Mutating a nanobody against a bacterial Dabb family protein

The target is a bacterial Dabb family protein, or possibly one domain of it: MIKHLVFFKFTPETTEAQKQEFQAMLDGLPGKIAEIKSYQAGADVVRSARAFDFALIMDFENLADLEIYAKHEHHLPVVERSKGICAQVASVDFEYA

The starting nanobody, numbered sequentially along its chain, is: QVQLQESGGGLVQAGGSLRLSCAASGTDSTFDFMGWYRQAPGKERELVAGISYNGYANYADSVKSRFTISRDNAKNTVYLQMNSLKPEDTAVYYCAADDWLTPFESYWGQGTQVTVSS

Backbone model:
Amino acid sequence: MIKHLVFFKFTPETTEAQKQEFQAMLDGLPGKIAEIKSYQAGADVVRSARAFDFALIMDFENLADLEIYAKHEHHLPVVERSKGICAQVASVDFEYA
Amino acid sequence: QVQLQESGGGLVQAGGSLRLSCAASGTDSTFDFMGWYRQAPGKERELVAGISYNGYANYADSVKSRFTISRDNAKNTVYLQMNSLKPEDTAVYYCAADDWLTPFESYWGQGTQVTVSS
Repeated sequence: MIKHLVFFKFTPETTEAQKQEFQAMLDGLPGKIAEIKSYQAGADVVRSARAFDFALIMDFENLADLEIYAKHEHHLPVVERSKGICAQVASVDFEYA
Repeated sequence: QVQLQESGGGLVQAGGSLRLSCAASGTDSTFDFMGWYRQAPGKERELVAGISYNGYANYADSVKSRFTISRDNAKNTVYLQMNSLKPEDTAVYYCAADDWLTPFESYWGQGTQVTVSS
């Protein structure tokens, strides 16, 4: 199994409406992309100096399925949106049993 | 085929300045990350500076306040302005770019030599 973690830091200009729309786009992906085995996402609630603003967690069966997801037509709008509203995007992908 | 092409390296005296450029070709897409790495002889490659699509920059502590990264999204080009150069800045500087859309594919330039003499 593959755990896909993505952390987002929004720009200072990003509005709450834009953040809500972005989460709605992400929340819609499991229904459109069969390779997503599980999905969670949410805003950071601790607000430490080192914190990012928002995270998602997804599970995939293997690296091949992660690649299908990454290149999926329904994933592309999410990537383009993140470019418009995010100051940083960071990720970790790890294998587990 | 995506290609990154660096320019602007060379020999400079300590305290001097250089401006590196890196243009991406072979794609109509813009990257969510572009950045500069460097590698001195016998050392591991290290991140110098990175910049997001929206112009949000991050710097290694060793170059903070002396180096400025910028990008021109219309030209798919990233720049590194290096001021107050020190002999310890001597390295091969590599341009890098990637996109969340292609997480298995990071693109690298061939490198440009920067040599800072005392």

All structures and effects on binding described here come from a prediction model, and none was measured in a laboratory.

The first design makes the mutation Leu101→Met in the nanobody's CDR3 and scores about level with the starting sequence. The model cannot place either version on the target with confidence, so there are no reliable contacts to compare. The starting sequence remains the template, the best design so far and the one that receives the next mutations.

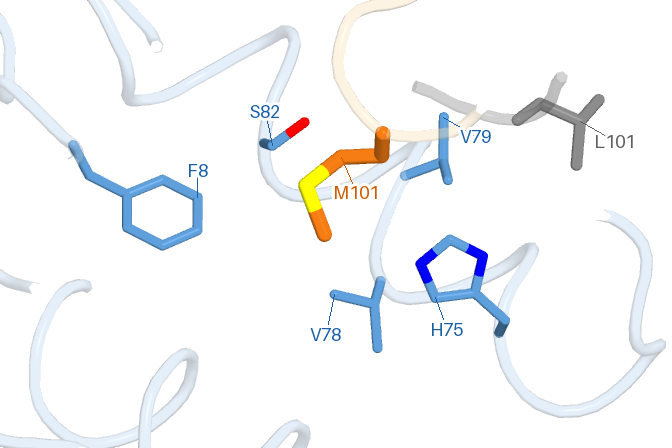
Leu101→Met near target Phe8, Val78 and Val79, with the old binder laid onto the new pose, the old side chain gray, the new one orange and target residues blue. These views use one predicted model apiece and draw its polar contacts as dashes; some don't hold up in repeat predictions, and the text doesn't count them.

The next design combines Asp32→Ser in CDR1 with Asp98→Gly and Asp99→Glu in CDR3. Computed binding goes up sharply. A defined complex now appears, with Ser32 resting against target Lys83 and Glu99 forming a salt bridge to the same lysine, while Gly98 makes no consistent contact. Glutamate's extra reach may help it meet the lysine, but the gain belongs to the three mutations together. This design becomes the template.

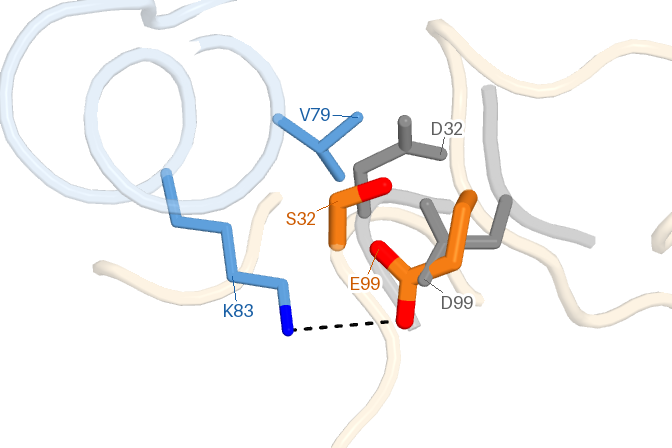
Asp99→Glu and Asp32→Ser with target Val79 and Lys83.

With Ser52→Phe and Tyr56→Trp in CDR2 and Phe104→Val in CDR3, the design scores far below the template. Its position on the target becomes uncertain. In the template, Ser52 grazes target Cys86 and Ala87, and Tyr56 lies against target Thr11, Pro12 and Ala87 while hydrogen bonding to Glu13. Phe104 covers the target's helical Leu66, Glu67 and Ala70. Added bulk in CDR2 or lost bulk in CDR3 could be responsible, and all three mutations are dropped.

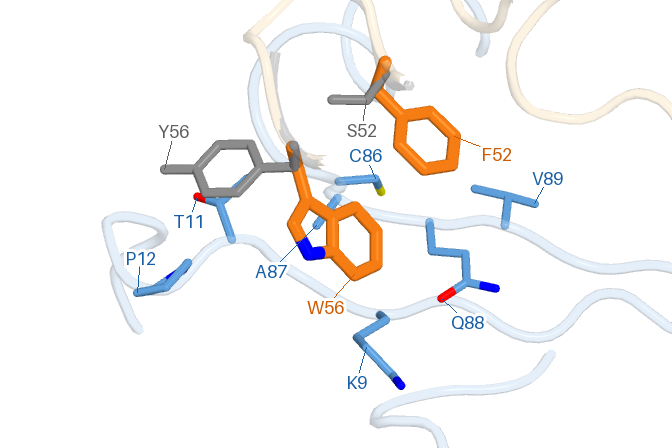
Tyr56→Trp and Ser52→Phe, laid onto the template's pose, near target Thr11, Pro12, Cys86 and Ala87.

Glu99→Asn alone sends computed binding far down. Asparagine is shorter and uncharged, so it cannot reproduce the salt bridge to target Lys83, and the model no longer settles on a binding mode. That charge pair probably helps anchor this template, which keeps Glu99.

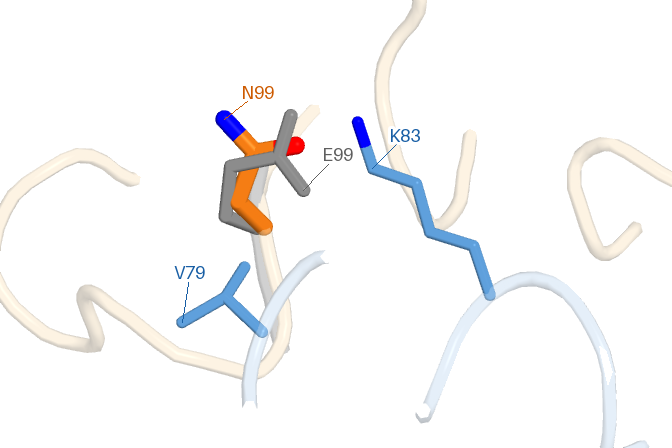
Glu99→Asn, laid onto the template's pose, with target Val79 and Lys83.

A design carrying Ser32→Arg in CDR1, plus Ser52→Asn and Asn58→Glu in CDR2, scores far below the template. No dependable complex is predicted. The original Ser32 touches target Lys83, whereas Ser52 only brushes target Cys86 and Ala87, and Asn58 skims target Gln88. With two serines enlarged and two charges added at once, the cause cannot be singled out, and the template stands.

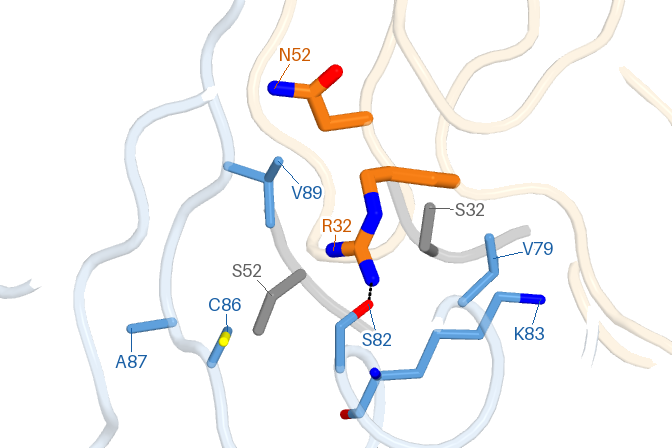
Ser32→Arg and Ser52→Asn near target Ser82, Lys83, Cys86 and Ala87.

Tested by itself, Ser52→Phe brings computed binding down steeply and is discarded. The model again fails to place the nanobody reliably, so this mutation would have been enough to sink the earlier combination. Serine's light contact with target Cys86 and Ala87 does not imply spare room, and the space is probably too tight for a ring.

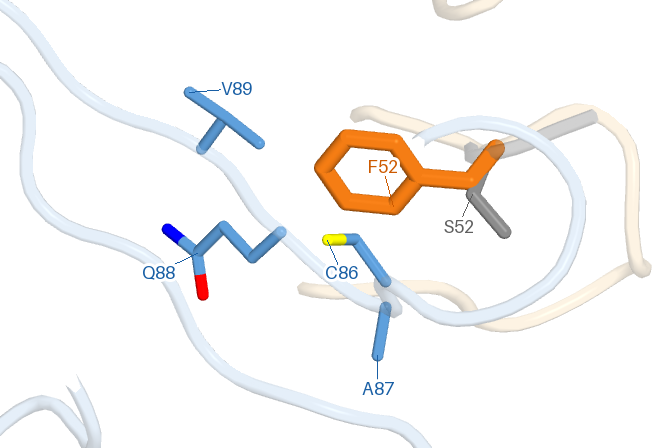
Ser52→Phe, laid onto the template's pose, beside target Cys86, Ala87 and Gln88.

Ser32→Arg on its own scores far below the template. The defined complex is lost. A long, positively charged side chain replaces a small one next to target Lys83, so crowding and charge repulsion are both plausible causes. Ser32 stays.

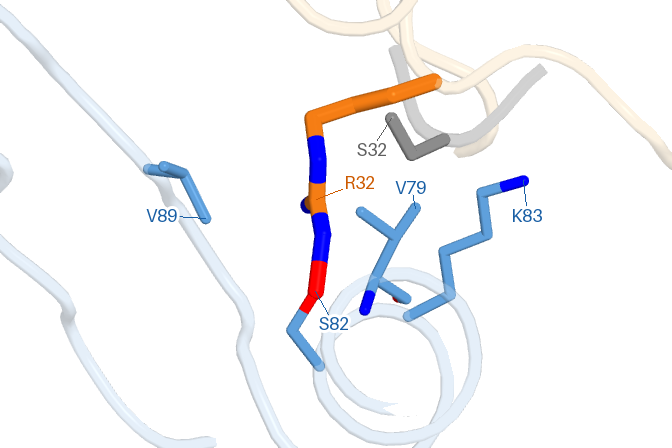
Ser32→Arg with target Val79, Ser82 and Lys83.

Three CDR3 mutations come next, Glu99→Gln, Leu101→Phe and Phe104→Leu, and computed binding falls a long way. The model cannot dock this design convincingly. Glutamine has glutamate's length but lacks the charge that pairs with target Lys83. Phenylalanine may be too bulky where Leu101 nestles among target Phe8, Val78, Val79 and Ser82, and leucine offers less surface than Phe104 to target Leu66, Glu67 and Ala70. Their effects cannot be separated, and none is kept.

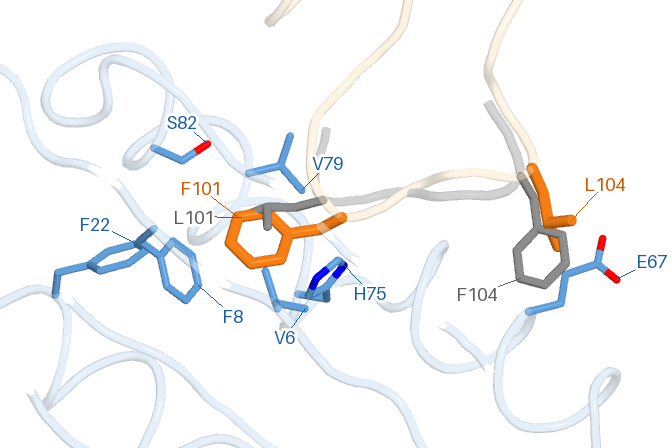
Leu101→Phe and Phe104→Leu near target Phe8, Glu67, Val79 and Ser82.

Thr102→Ile in CDR3 scores above the template. Threonine makes only glancing contact with target Ala70, His75 and Val79, while isoleucine sits firmly against Ala70, Lys71 and Val79. The nanobody's Glu105 also comes to rest on target Lys71. Isoleucine keeps threonine's branched shape but is larger and nonpolar, which likely suits this largely hydrophobic helical patch. The design becomes the template.

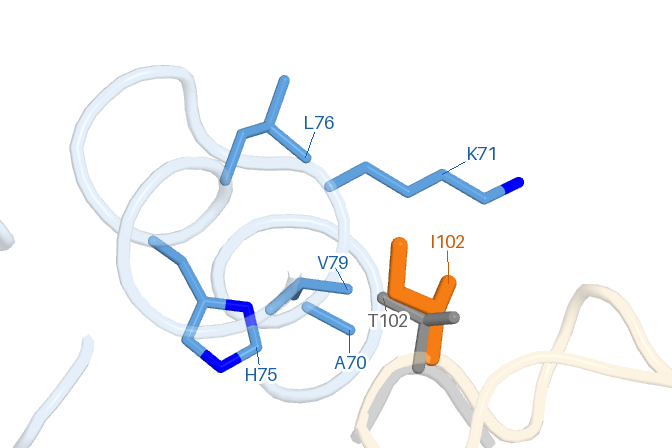
Thr102→Ile among target Ala70, Lys71, His75 and Val79.

When Thr30→Gly and Phe33→Glu in CDR1 join Asn54→Gln in CDR2, computed binding goes up. Position 30 keeps its backbone hydrogen bond to target Lys83, which needs no side chain, and position 33 has no stable contact before or after. Asn54 bonds to the backbone of target Lys83, and the longer Gln54 adds a bond to the Gly84 backbone and a contact with Thr11.

Elsewhere, the nanobody's Ser52 now hydrogen bonds to the backbone of target Ala87 instead of just touching that residue. Its Glu99 meets target Val79, though it also nears the like-charged Glu80. Gln54 is a plausible contributor, but no mutation is isolated, and all three enter the template.

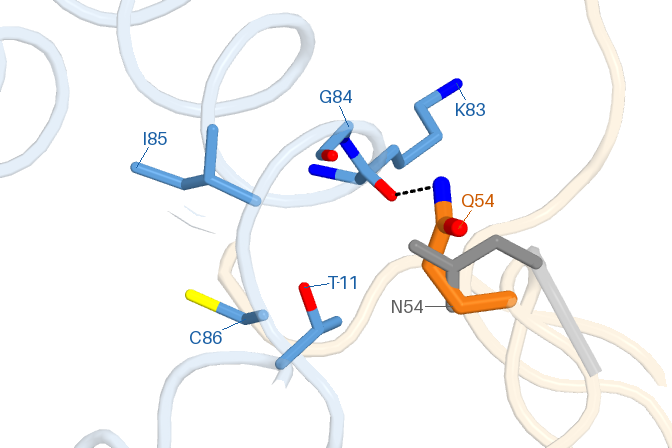
Asn54→Gln with target Thr11, Lys83 and Gly84.

The combination of Ser32→Asp, Ser52→Thr and Phe104→Val scores far below this template and is set aside. No trustworthy complex emerges. Aspartate restores the starting residue beside target Lys83, and threonine adds a methyl group where Ser52 bonds to the target's Ala87 backbone. Valine is probably too small to span target Leu63, Leu66, Glu67 and Ala70 as Phe104 does. Any of these could account for the loss.

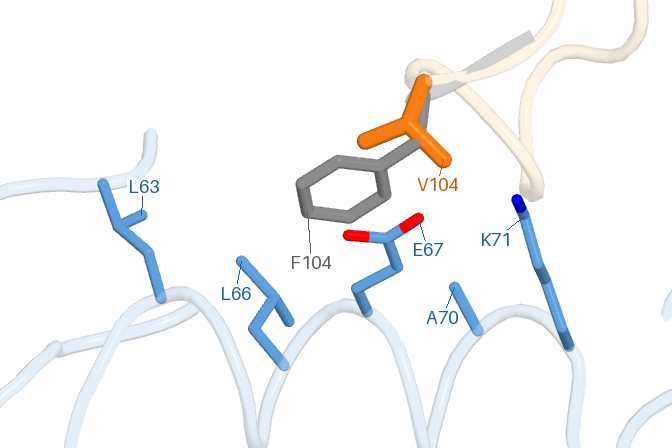
Phe104→Val with target Leu63, Leu66, Glu67 and Ala70.

Computed binding drops heavily with Tyr53→Asp, Gln54→Tyr and Tyr56→Trp, all in CDR2. Tyr53 leans on target Lys83, whereas Asp53 hardly reaches it or Cys86. Tyr54 touches target Thr11, Pro12 and Ala87 but gives up glutamine's backbone hydrogen bonds. Trp56 moves from target Thr11 and Ala87 to Lys9 and Gln88, hydrogen bonding to the latter. In CDR3, Trp100 loses its packing against target Ser82, and Ile102 loses target Ala70. The new contacts apparently do not make up for the old, and the template is retained.

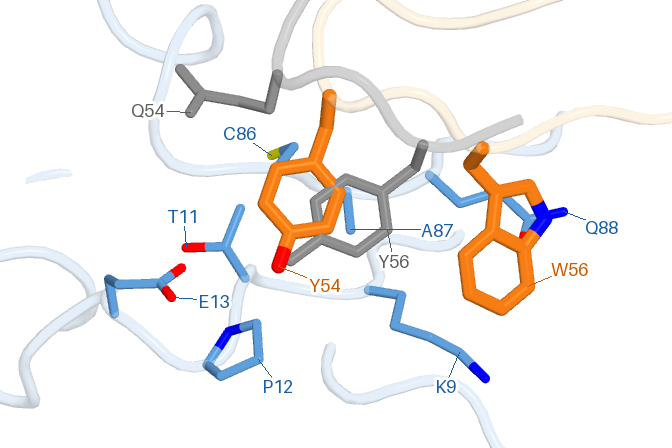
Gln54→Tyr and Tyr56→Trp near target Lys9, Thr11, Pro12, Ala87 and Gln88.

The single mutation Tyr53→Leu scores below the template. Leucine still touches target Lys83, while the nanobody's Glu99 shifts away from target Val79 and Glu80. The contacts do not clearly explain the decline, though a flat aromatic ring may support a lysine side chain better than leucine can. Tyr53 remains.

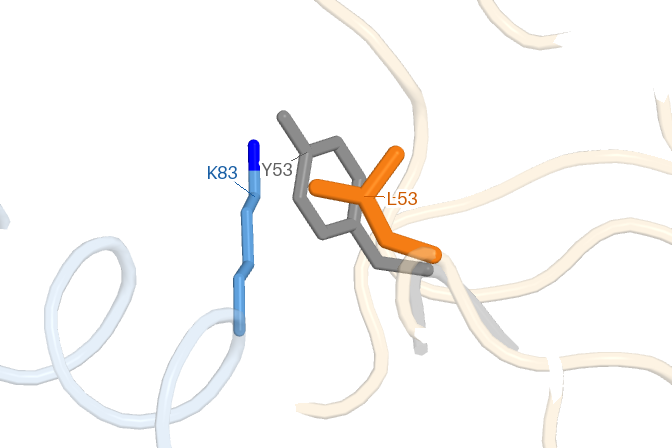
Tyr53→Leu beside target Lys83.

With Gly30→Ser, Gln54→Asn and Glu99→Asp, computed binding goes down. Ser30 preserves the backbone bond to target Lys83. Asn54 bonds to the target's Lys83 and Gly84 backbone but no longer reaches Thr11, and Asp99 keeps the salt bridge while avoiding target Glu80. Although Tyr56 gains contacts with target Pro12 and Glu13, Ser52 loses its bond to target Ala87 and Ile102 leaves target Ala70 and Lys71. The shorter side chains at 54 and 99 may hold their partners at the cost of shifting the nanobody. The template is unchanged.

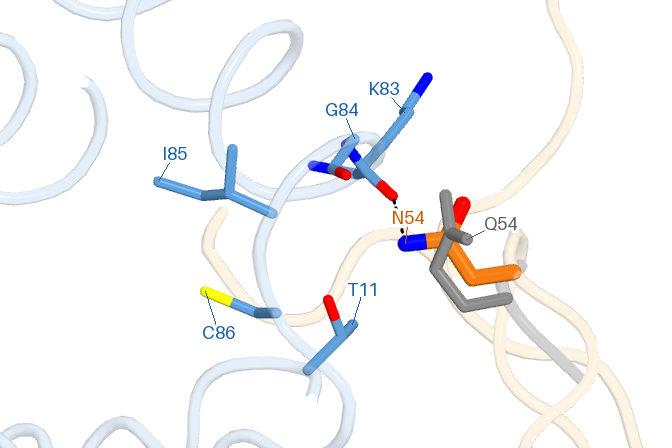
Gln54→Asn with target Thr11, Lys83 and Gly84.

Ser29→Gln in CDR1, together with Glu99→Asp and Trp100→Tyr in CDR3, scores far below the template. Position 29 stays at the fringe of target Glu80 and Lys83, and Asp99 keeps the salt bridge. Trp100 hydrogen bonds to target Ser82 and spreads over Ser82, Cys86, Ala87, Gln88 and Val89, but tyrosine retains only Val89. As in the previous design, Ser52 loses its hydrogen bond and Ile102 part of its packing. Losing the broad indole ring may explain the deeper fall, although it is not tested alone. None of these mutations is carried forward.

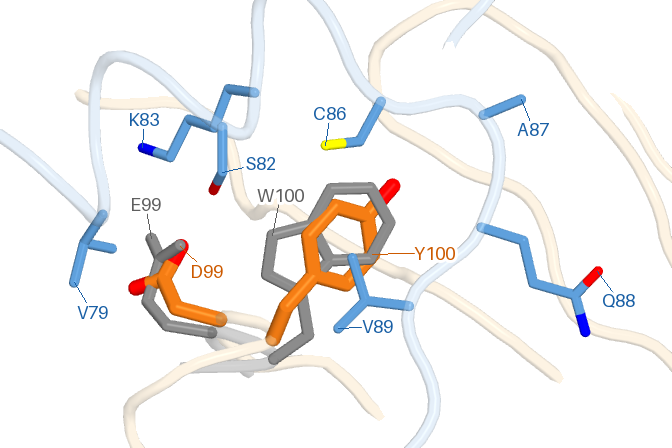
Trp100→Tyr and Glu99→Asp with target Ser82, Lys83, Ala87 and Val89.

Ser32→Arg is now tried on the current template, and computed binding goes far down. The nanobody's placement is once more uncertain. The gains made elsewhere do not rescue arginine next to target Lys83, so serine is kept.

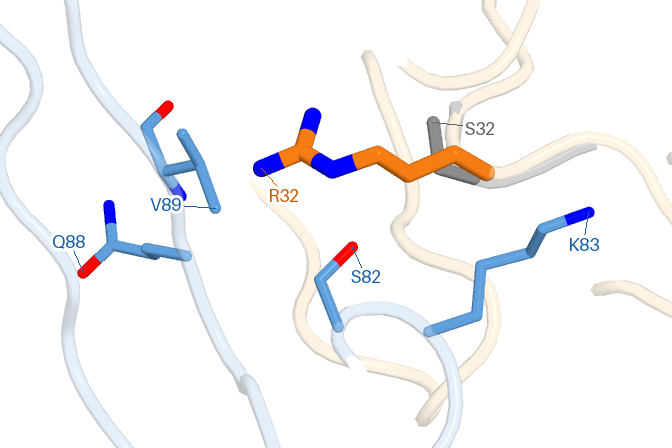
Ser32→Arg, laid onto the template's pose, near target Ser82, Lys83 and Val89.

Glu99→Met scores below the template and is not adopted. Methionine maintains contact with target Val79 and removes the like-charge pairing with Glu80, but it forfeits the salt bridge to Lys83. Ser32 also loses touch with that lysine, and Ser52 and Trp100 lose their hydrogen bonds to the target, while Tyr56 gains target Pro12 and Glu13. The salt bridge seems worth more than the nearby repulsion costs.

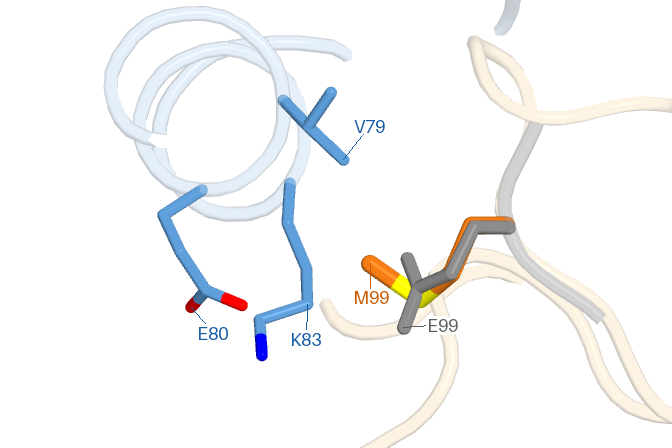
Glu99→Met with target Val79, Glu80 and Lys83.

With Tyr53→Asp alone, computed binding goes down by a wide margin. Aspartate touches target Lys83 but forms no salt bridge, despite its opposite charge. Gly30 and Ser52 lose their hydrogen bonds to the target and Gln54 loses target Thr11, against a new bond from Tyr56 to target Glu13. Taken with the leucine result, this suggests that the ring at position 53 helps seat the surrounding loops. The template keeps its tyrosine.

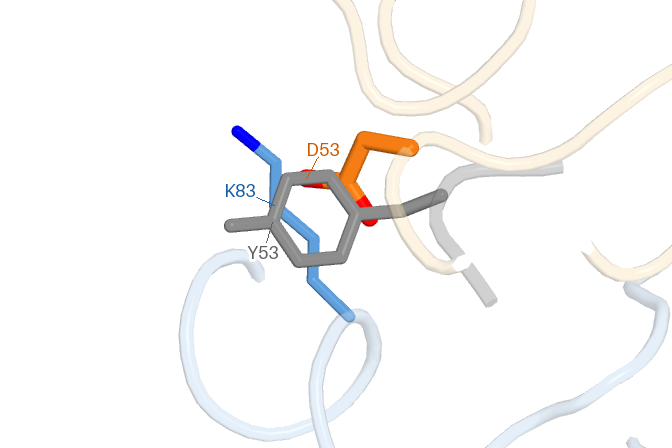
Tyr53→Asp beside target Lys83.

The best design overall is therefore the template carrying Thr30→Gly, Asp32→Ser, Phe33→Glu, Asn54→Gln, Asp98→Gly, Asp99→Glu and Thr102→Ile. It scores far above the starting nanobody, and its interface is predicted with confidence.

Its sequence is: QVQLQESGGGLVQAGGSLRLSCAASGTDSGFSEMGWYRQAPGKERELVAGISYQGYANYADSVKSRFTISRDNAKNTVYLQMNSLKPEDTAVYYCAAGEWLIPFESYWGQGTQVTVSS

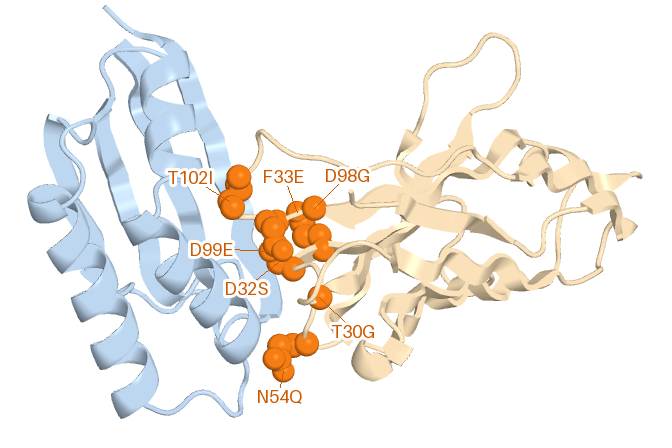
The whole final complex, with the target pale blue, the nanobody pale orange and the side chains that differ from the start as orange spheres.

The predictions favor a binder that surrounds target Lys83 with a long acidic side chain at 99, a small serine at 32, an aromatic ring at 53 and a backbone hydrogen bond from position 30. Nearby, the best design bonds to exposed target backbone, with Gln54 reaching Lys83 and Gly84 and the small Ser52 reaching Ala87, while Tyr56 rests on target Thr11 and Ala87.

They also favor a hydrophobic CDR3. Trp100 covers target Ser82 and the stretch from Cys86 to Val89, and Leu101 meets target Phe8, Val78 and Val79. Ile102 fills the space by target Ala70, Lys71 and Val79, and Phe104 lies along the target helix from Leu63 to Ala70, with Glu105 adding a salt bridge to target Lys71. Support is most direct for Ser32, Ser52, Tyr53, Glu99 and Ile102, whose positions were mutated singly.

The predictions argue against arginine at 32, a bulky ring at 52, leucine or aspartate at 53, and a neutral residue at 99. Shrinking Trp100 or Phe104 also looks unfavorable, though that evidence comes only from combined mutations.